The target is a DUF4154 domain-containing protein from Acinetobacter: MLSQLATAGYTHNPYSLTLAILSYTKWNSQKPLFCVLEDRDVALVFQQEIQHKKYSFNVKSISERDLNNNSCDIIFFSQNISFAQQNNIIKNSFRPFMLSFTMNSTECEGLIIFCLYKRKDQYTFNLNLDSLSRSKLHIDPRVLLLAKNMEGI

The starting nanobody, numbered sequentially like the target: QVQLQESGGGLVQPGGSLRLSCTASESILLLNSMGWYRQISGKERELVARIETSDGSTDYSDSVKGRFTITRDNTKNTVYLQMNSLKRGDTAVYYCNAIHGPYPSGGEIWGQGTQVTVSS

In silico complex, binder last:
């Protein structure tokens, strides 16, 4: 069975999971702006994946101070900002049609829409439905199959 | 991260048959569509056949209609291209392609390609 050729790297790769989730979102922009909060290394990883797989996202690392000067369509919080601070940033920078992600958090109570976490060496996510509803984004519900595939291990 | 692995290429005489396989590293139910393209030496990569995830509908280029059939096996995460009545003009590198997610912003994934040579 040839499907096993790709097993190991993808169970540990939250960035590929993030991009897969974004593929289930209906974007109004032809090249949505993907903002990684204050983490140039993570932004570079996303940039490489986006380019390799020909996703239509424009990624950059951005400071909290510059959020209001940029129309971010996606905000990704890495591990360098506490969950409480992440929620405060979203509260102060909220715009409709903005999708948000955090890493290494099983709690998804608050304003962040997708909360990625690692379980048994695999990444999966919880989804905050109230926050998603407030965003007015349309996400294809098949996105939930990504979580189920990860949980089967 | 979805990867595509092709197999089944080779050398075949005119009038012969080959079956190409393309296996995805994730469930193909998460992909919008999968298909086969080919690149004849000196030409642009062109669509051969494509199958939609949602309803299983297929699309074929005119040059292969009636000779090639695309099918899928969701339980094996595999798409097949059955190539019958092969002609020398079918000689090309055949690439598996998938479009990730249901929307245009989603990623496009390509396999490494497999050579099909139709020669006596």
């Amino acid at each position: 069975m040839l499907s096993q050729l790709a097993t190991a790297g993808y169970t540990h790769n939250p960035y590929s999971l993030t991009l897969a989730i974004l593929s289930y979102t209906k974007w109004n922009s032809q090249k949505p702006l993907f903002c990684v909060l204050e983490d140039r290394d993570v932004a570079l990883v996303f940039q490489q994946e986006i380019q390799h797989k020909k996703y239509s996202f424009n990624v950059k690392s951005i400071s909290e101070r510059d959020l209001n000067n940029n129309s971010c369509d996606i905000i990704f919080f890495s591990q360098n900002i506490s969950f409480a601070q992440q929620n405060n940033i979203i509260k102060n920078s909220f715009r409709p049609f903005m999708l948000s992600f955090t890493m290494n958090s099983t709690e998804c109570e608050g304003l962040i829409i997708f909360c990625l976490y690692k379980r048994k060496d695999q990444y999966t996510f919880n989804l905050n439905l109230d926050s998603l509803s407030r965003s007015k984004l349309h996400i294809d519900p098949r996105v939930l199959l990504l979580a189920k595939n990860m949980e089967g291990i | 991260q979805v990867q595509l692995q092709e197999s089944g290429g080779g050398l075949v005489q005119p009038g012969g048959s080959l079956r190409l396989s393309c296996t995805a590293s994730e469930s193909i139910l998460l992909l919008n569509s999968m298909g086969w393209y080919r690149q004849i030496s000196g030409k642009e990569r062109e669509l051969v056949a494509r199958i939609e995830t949602s309803d299983g509908s297929t699309d074929y280029s005119d040059s292969v209609k009636g000779r090639f059939t695309i099918t899928r096996d969701n339980t094996k995460n595999t798409v097949y291209l059955q190539m019958n009545s092969l002609k020398r003009g079918d000689t090309a590198v055949y690439y598996c392609n998938a479009i990730h997610g249901p929307y245009p912003s989603g990623g496009e994934i390509w396999g490494q390609g497999t050579q099909v040579t139709v020669s006596s």

Every effect on binding described here, like every structure, comes from a computer prediction, not a measurement at the bench.

## Tyr103→Met with Ser105→Leu

Should Tyr103→Met with Ser105→Leu, both in the binder's CDR3 loop, count as a gain in binding? No, the predicted loss is large, so the starting design remains the incumbent, the best so far.

Tyr103 lies against the target's Tyr24, Thr25 and Lys26 and hydrogen-bonds to its His138. Ser105 touches target Phe57 and pairs backbone to backbone with target Ser56. The candidate cannot be placed reliably on the target, and either swap could be responsible.

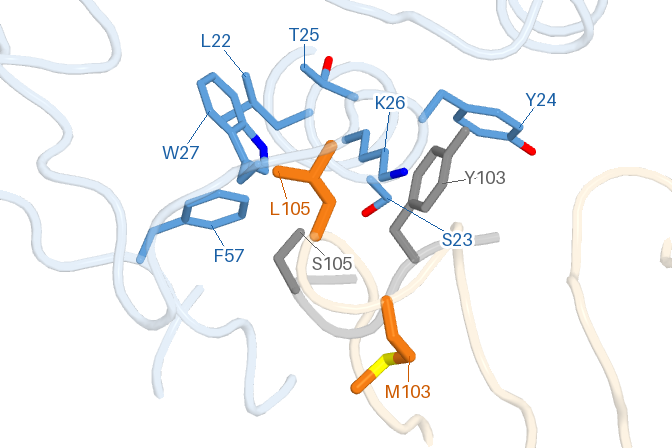
Tyr103→Met and Ser105→Leu overlaid on the incumbent's pose near target Tyr24, Lys26 and Phe57, with old side chains gray, new ones orange and target residues blue. The close-ups each come from a single predicted structure, whose polar contacts are dashed; the text goes by what most predictions agree on, which may be fewer bonds.

## Tyr103→Gly

Which binds more tightly, the Tyr103→Gly candidate or the incumbent? The incumbent, by a wide predicted margin.

Glycine removes both the ring that rests on the target and the hydroxyl that can form a hydrogen bond. No convincing complex emerges, which suggests that this side chain anchors the loop.

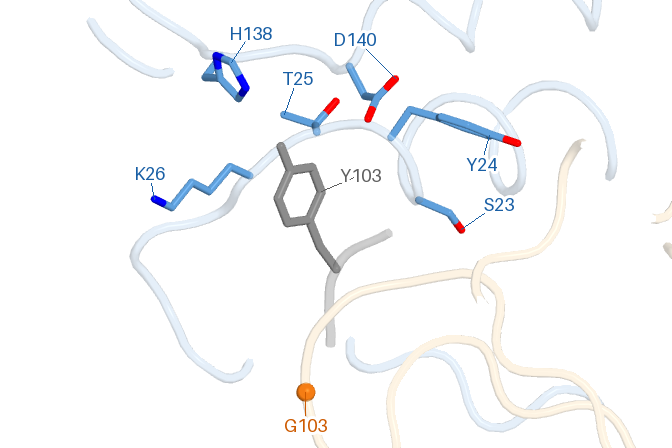
Tyr103→Gly overlaid on the incumbent's pose beside target Tyr24, Lys26 and His138.

## Gly107→Trp

Is Gly107→Trp likely to harm binding? Yes, severely, according to the prediction.

This CDR3 glycine only grazes target Ser23, Lys53, Lys54 and Tyr55. With tryptophan, the binder has no dependable placement. There may be no room for the rings, or the loop may need glycine's flexible backbone.

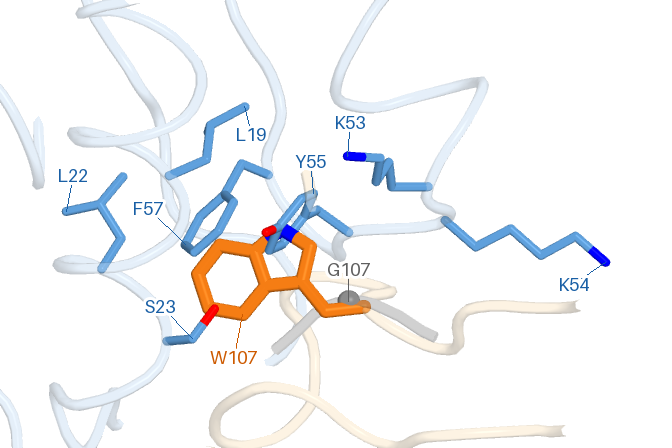
Gly107→Trp overlaid on the incumbent's pose near target Ser23, Lys53 and Tyr55.

## Tyr103→Asn

Would the Tyr103→Asn candidate outcompete the incumbent? No, it is expected to lose heavily.

Asparagine can form hydrogen bonds, but it is probably too short to reach target His138 and lacks a broad face for target Tyr24 through Lys26. Its docking is uncertain, so polarity alone seems insufficient.

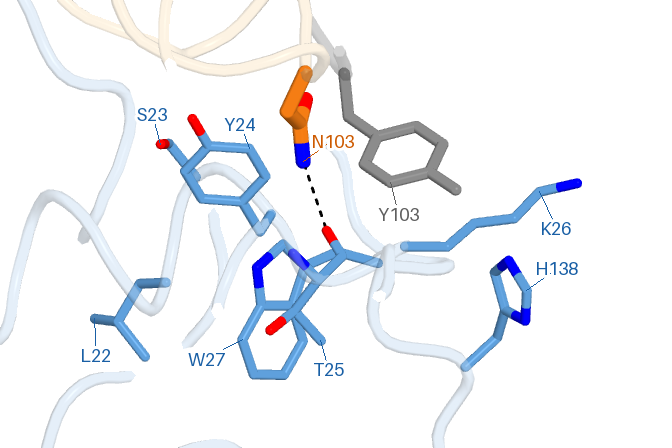
Tyr103→Asn beside target Tyr24, Thr25, Lys26 and His138.

## Pro102→Val

Does the Pro102→Val candidate retain less affinity than the incumbent? Yes, much less is predicted.

Pro102, in CDR3, nestles against target Tyr24 and Asp140. Valine is also small and nonpolar, yet it yields no trustworthy complex. Proline's ring restricts the backbone and may help aim the neighboring Tyr103.

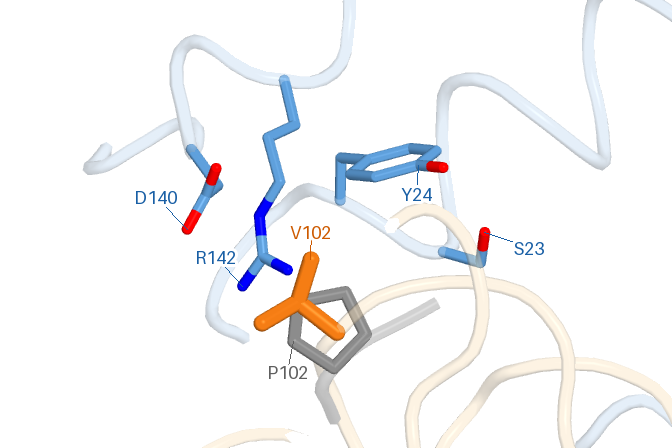
Pro102→Val next to target Tyr24 and Asp140.

## Gly101→Trp

Does Gly101→Trp qualify as a gain in binding? No, computed binding falls steeply.

Gly101, also in CDR3, brushes target Ser23 and Tyr24. Tryptophan leaves the binder's position unresolved, perhaps through crowding or loop distortion. Light contact evidently need not mean spare room.

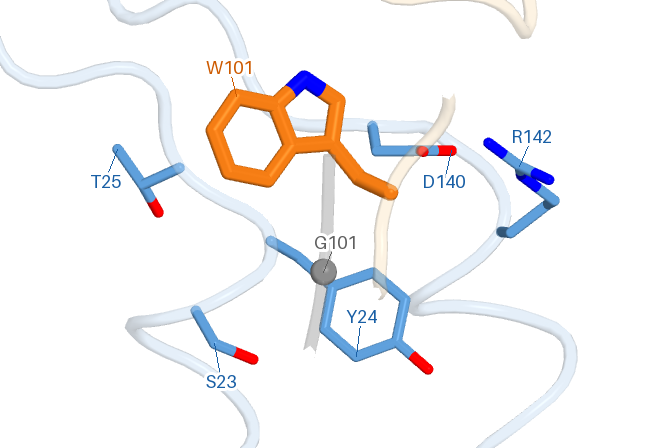
Gly101→Trp near target Ser23, Tyr24 and Arg142.

## Asn32→Tyr

Between the Asn32→Tyr candidate and the incumbent, which holds the target more tightly? The candidate is predicted to, and it becomes the incumbent.

Asn32, in CDR1, has no consistent contact with the target. Tyrosine reaches target Tyr24 and Arg142, and the binder shifts its seating. An aromatic ring suits both another ring and arginine's flat tip, which plausibly explains the gain.

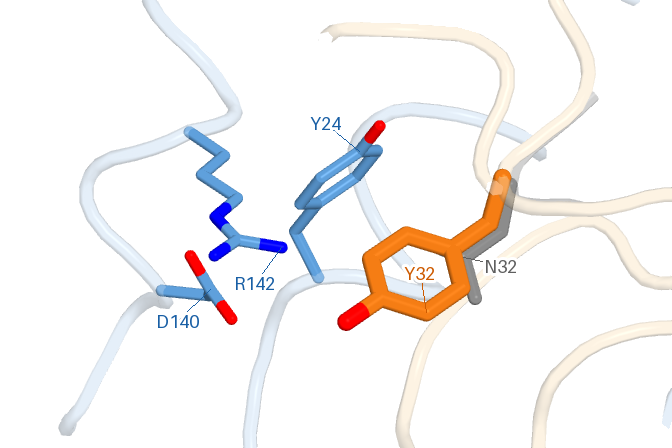
Asn32→Tyr near target Tyr24 and Arg142, with the old binder overlaid on the new pose.

## Tyr103→Glu

Is Tyr103→Glu likely to hurt binding? Yes, the modelled damage is large.

Even with Tyr32 present, no clear binding arrangement survives. Glutamate could in principle bond to target His138, but it puts a charge where a ring meets target Tyr24 through Lys26. That lysine's opposite charge apparently does not compensate.

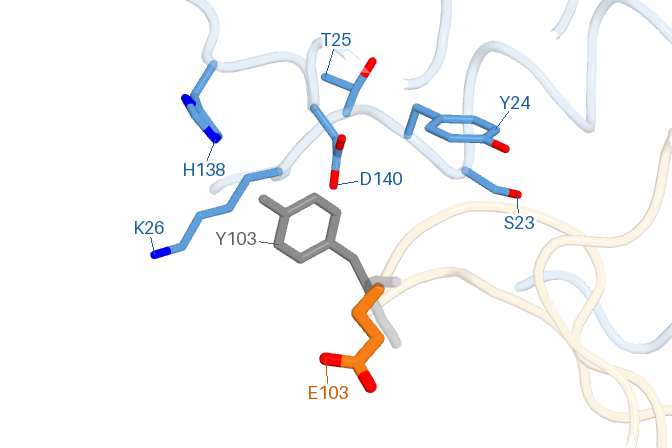
Tyr103→Glu overlaid on the incumbent's pose near target Lys26, His138 and Asp140.

## Leu29→Ser

Would the Leu29→Ser candidate beat the incumbent to the target? No, it is predicted to lose.

Leu29, in CDR1, touches target Tyr10 and Asn149, while serine keeps only Asn149. Losing the nonpolar contact with the tyrosine ring is the likely cost.

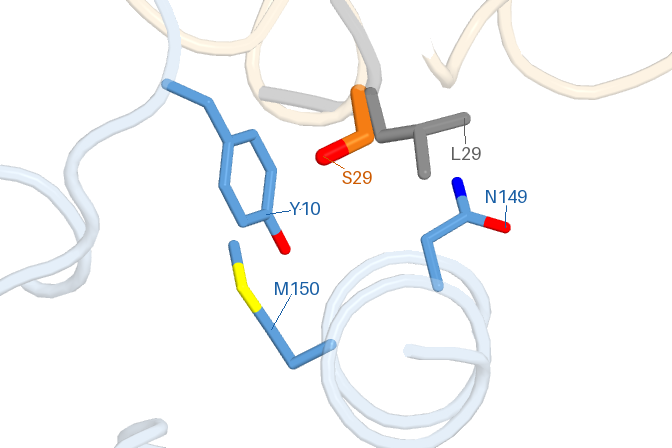
Leu29→Ser beside target Tyr10, Asn149 and Met150.

## Ser105→Asn

Does the Ser105→Asn candidate have less affinity than the incumbent? No, it is predicted to have more, and Asn105 carries forward alongside Tyr32.

Asparagine preserves the backbone pairing with target Ser56 and the contact with target Phe57. It also reaches the target's Trp27 and Pro32 and hydrogen-bonds to the backbone of its Gln30 and Ser56. The longer amide seems well matched to the backbone groups these target loops present.

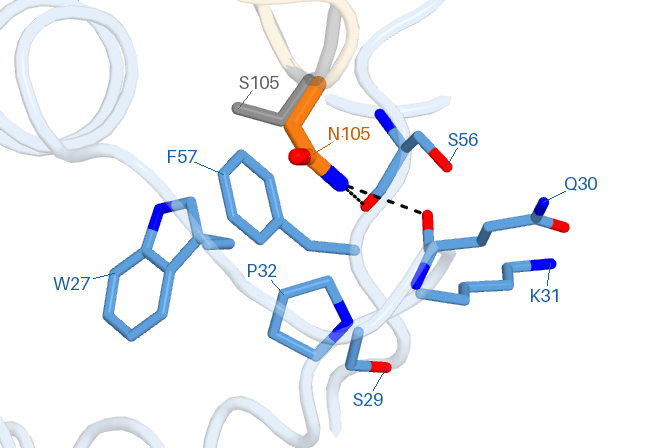
Ser105→Asn among target Trp27, Gln30, Pro32, Ser56 and Phe57.

## Leu30→Arg

Should Leu30→Arg be considered a gain in binding? No, it brings a large predicted loss.

In the incumbent, this CDR1 leucine rests on target Leu17. Arginine meets target Tyr10 instead, the binder moves, and target Lys53 loses its salt bridge to binder Glu26 and its contacts with binder Val2 and His100. A long, charged side chain probably fits this nonpolar spot badly enough to disturb the wider interface.

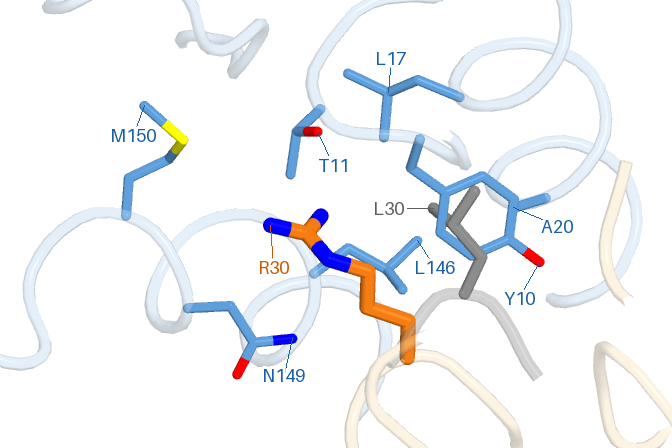
Leu30→Arg near target Tyr10, Leu17 and Ala20.

## Tyr32→Thr with Tyr103→Ile

Which binds better, the incumbent or a candidate with Tyr32→Thr and Tyr103→Ile? The prediction strongly favors the incumbent.

Both binder rings contact target Tyr24, with Tyr32 also meeting target Arg142 and Tyr103 bonding to target His138. The shorter, branched replacements give no credible fit. Lost aromatic surface is a reasonable explanation, though the two effects cannot be separated.

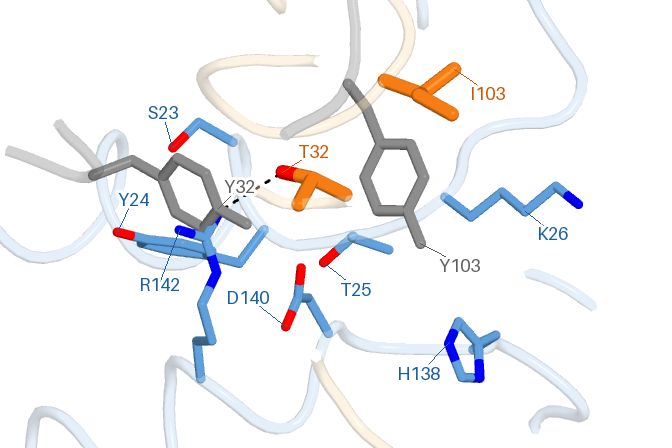
Tyr32→Thr and Tyr103→Ile around target Tyr24, His138 and Arg142.

## His100→Ile

Is His100→Ile likely to be harmful? No, its predicted effect is about neutral, and the incumbent stays.

His100, in CDR3, touches target Lys53 and Tyr55 and hydrogen-bonds to the latter. Isoleucine contacts target Ala20 instead, while the backbone of binder Leu29 gains a hydrogen bond to target Asn149. The gains and losses may simply cancel.

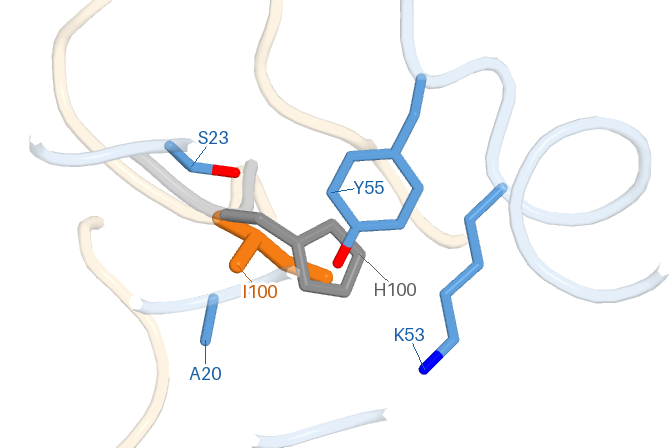
His100→Ile among target Ala20, Lys53 and Tyr55.

## Pro102→Asn

Would the Pro102→Asn candidate win a competition with the incumbent? No, it is expected to fall far behind.

Proline's fit against target Tyr24 and Asp140 gives way to an uncertain complex. With both a polar and a nonpolar replacement failing, proline's shape and rigidity look like what matters.

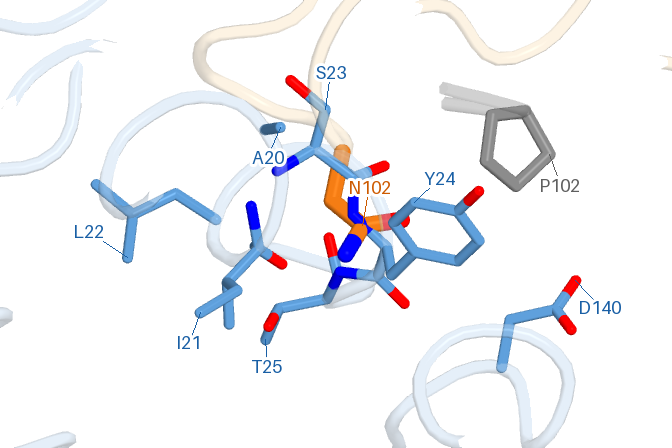
Pro102→Asn overlaid on the incumbent's pose near target Ser23, Tyr24 and Asp140.

## Tyr103→Gln with Gly107→Pro

Does pairing Tyr103→Gln with Gly107→Pro leave less affinity than the incumbent has? Yes, far less in the model.

Glutamine gives up the ring beside target Tyr24 through Lys26, while proline constrains the binder's backbone near target Lys53. Either could explain why the candidate finds no settled position.

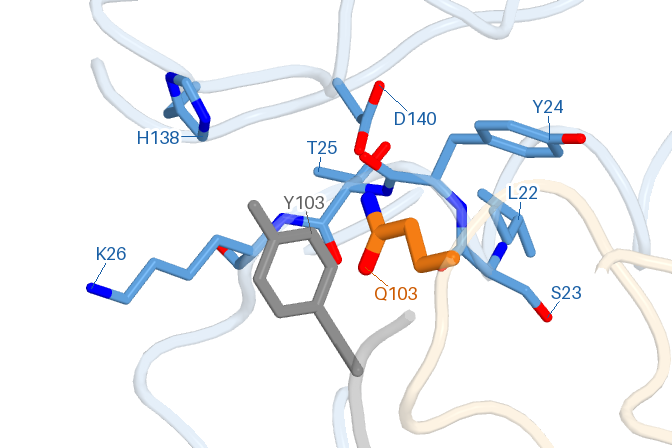
Tyr103→Gln overlaid on the incumbent's pose beside target Tyr24, Lys26 and His138.

## Ser27→His with Ser54→Trp

Do Ser27→His and Ser54→Trp together amount to a gain in binding? Yes, a large predicted gain, and both are kept.

Ser54, in CDR2, touches only target Leu145. Tryptophan spreads across target Arg142, Leu145, Leu146 and Asn149 and hydrogen-bonds to target Tyr24. In CDR1, Ser27 sits against target Gly9 and Tyr10, whereas histidine merely skims target Tyr10 and Met150.

Elsewhere, binder Gln3 gains a hydrogen bond to the backbone of target His52, and binder Leu29 reaches target Met150. Target Lys53 gains a contact with binder Ile109 and loses one with binder Val2. Tryptophan's broad coverage of a helix is a tempting explanation, but neither swap is tested alone, so the credit belongs to the pair.

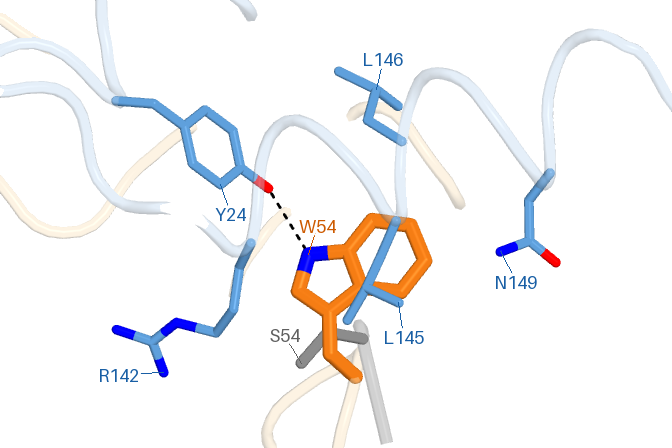
Ser54→Trp against target Tyr24, Arg142, Leu145, Leu146 and Asn149.

## What this target wants

The best design overall combines Ser27→His, Asn32→Tyr, Ser54→Trp and Ser105→Asn. It is predicted to bind far better than the start, with a confidently modelled interface.

Its sequence is: QVQLQESGGGLVQPGGSLRLSCTASEHILLLYSMGWYRQISGKERELVARIETWDGSTDYSDSVKGRFTITRDNTKNTVYLQMNSLKRGDTAVYYCNAIHGPYPNGGEIWGQGTQVTVSS

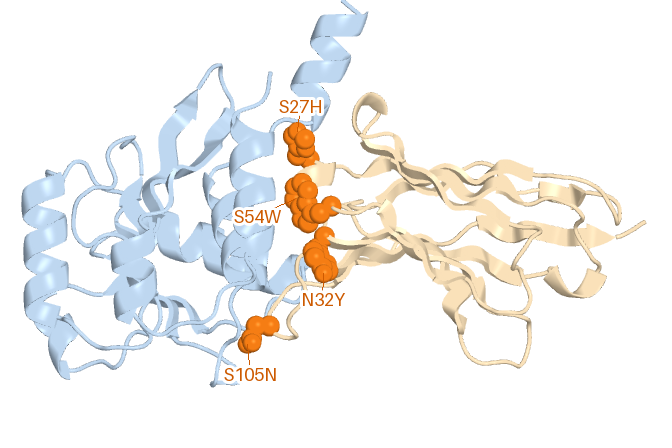
The final complex, with the target pale blue, the binder pale orange and side chains that differ from the start as orange spheres.

The predictions favor a binder that surrounds target Tyr24 with rings: Pro102 and Tyr103 in CDR3, Tyr32 in CDR1, and Trp54 in CDR2, the last tested only with His27. Around that core, they favor an amide at binder position 105 to hydrogen-bond with the target's backbone, and leucines at 29 and 30 for nonpolar contact. Position 100 is more forgiving, accepting histidine or isoleucine.

They argue against tryptophan in place of the binder's Gly101 or Gly107, serine at 29 and arginine at 30. Above all, they favor keeping Pro102 and Tyr103: every candidate that changes either fares far worse, although no other aromatic residue is tried at 103.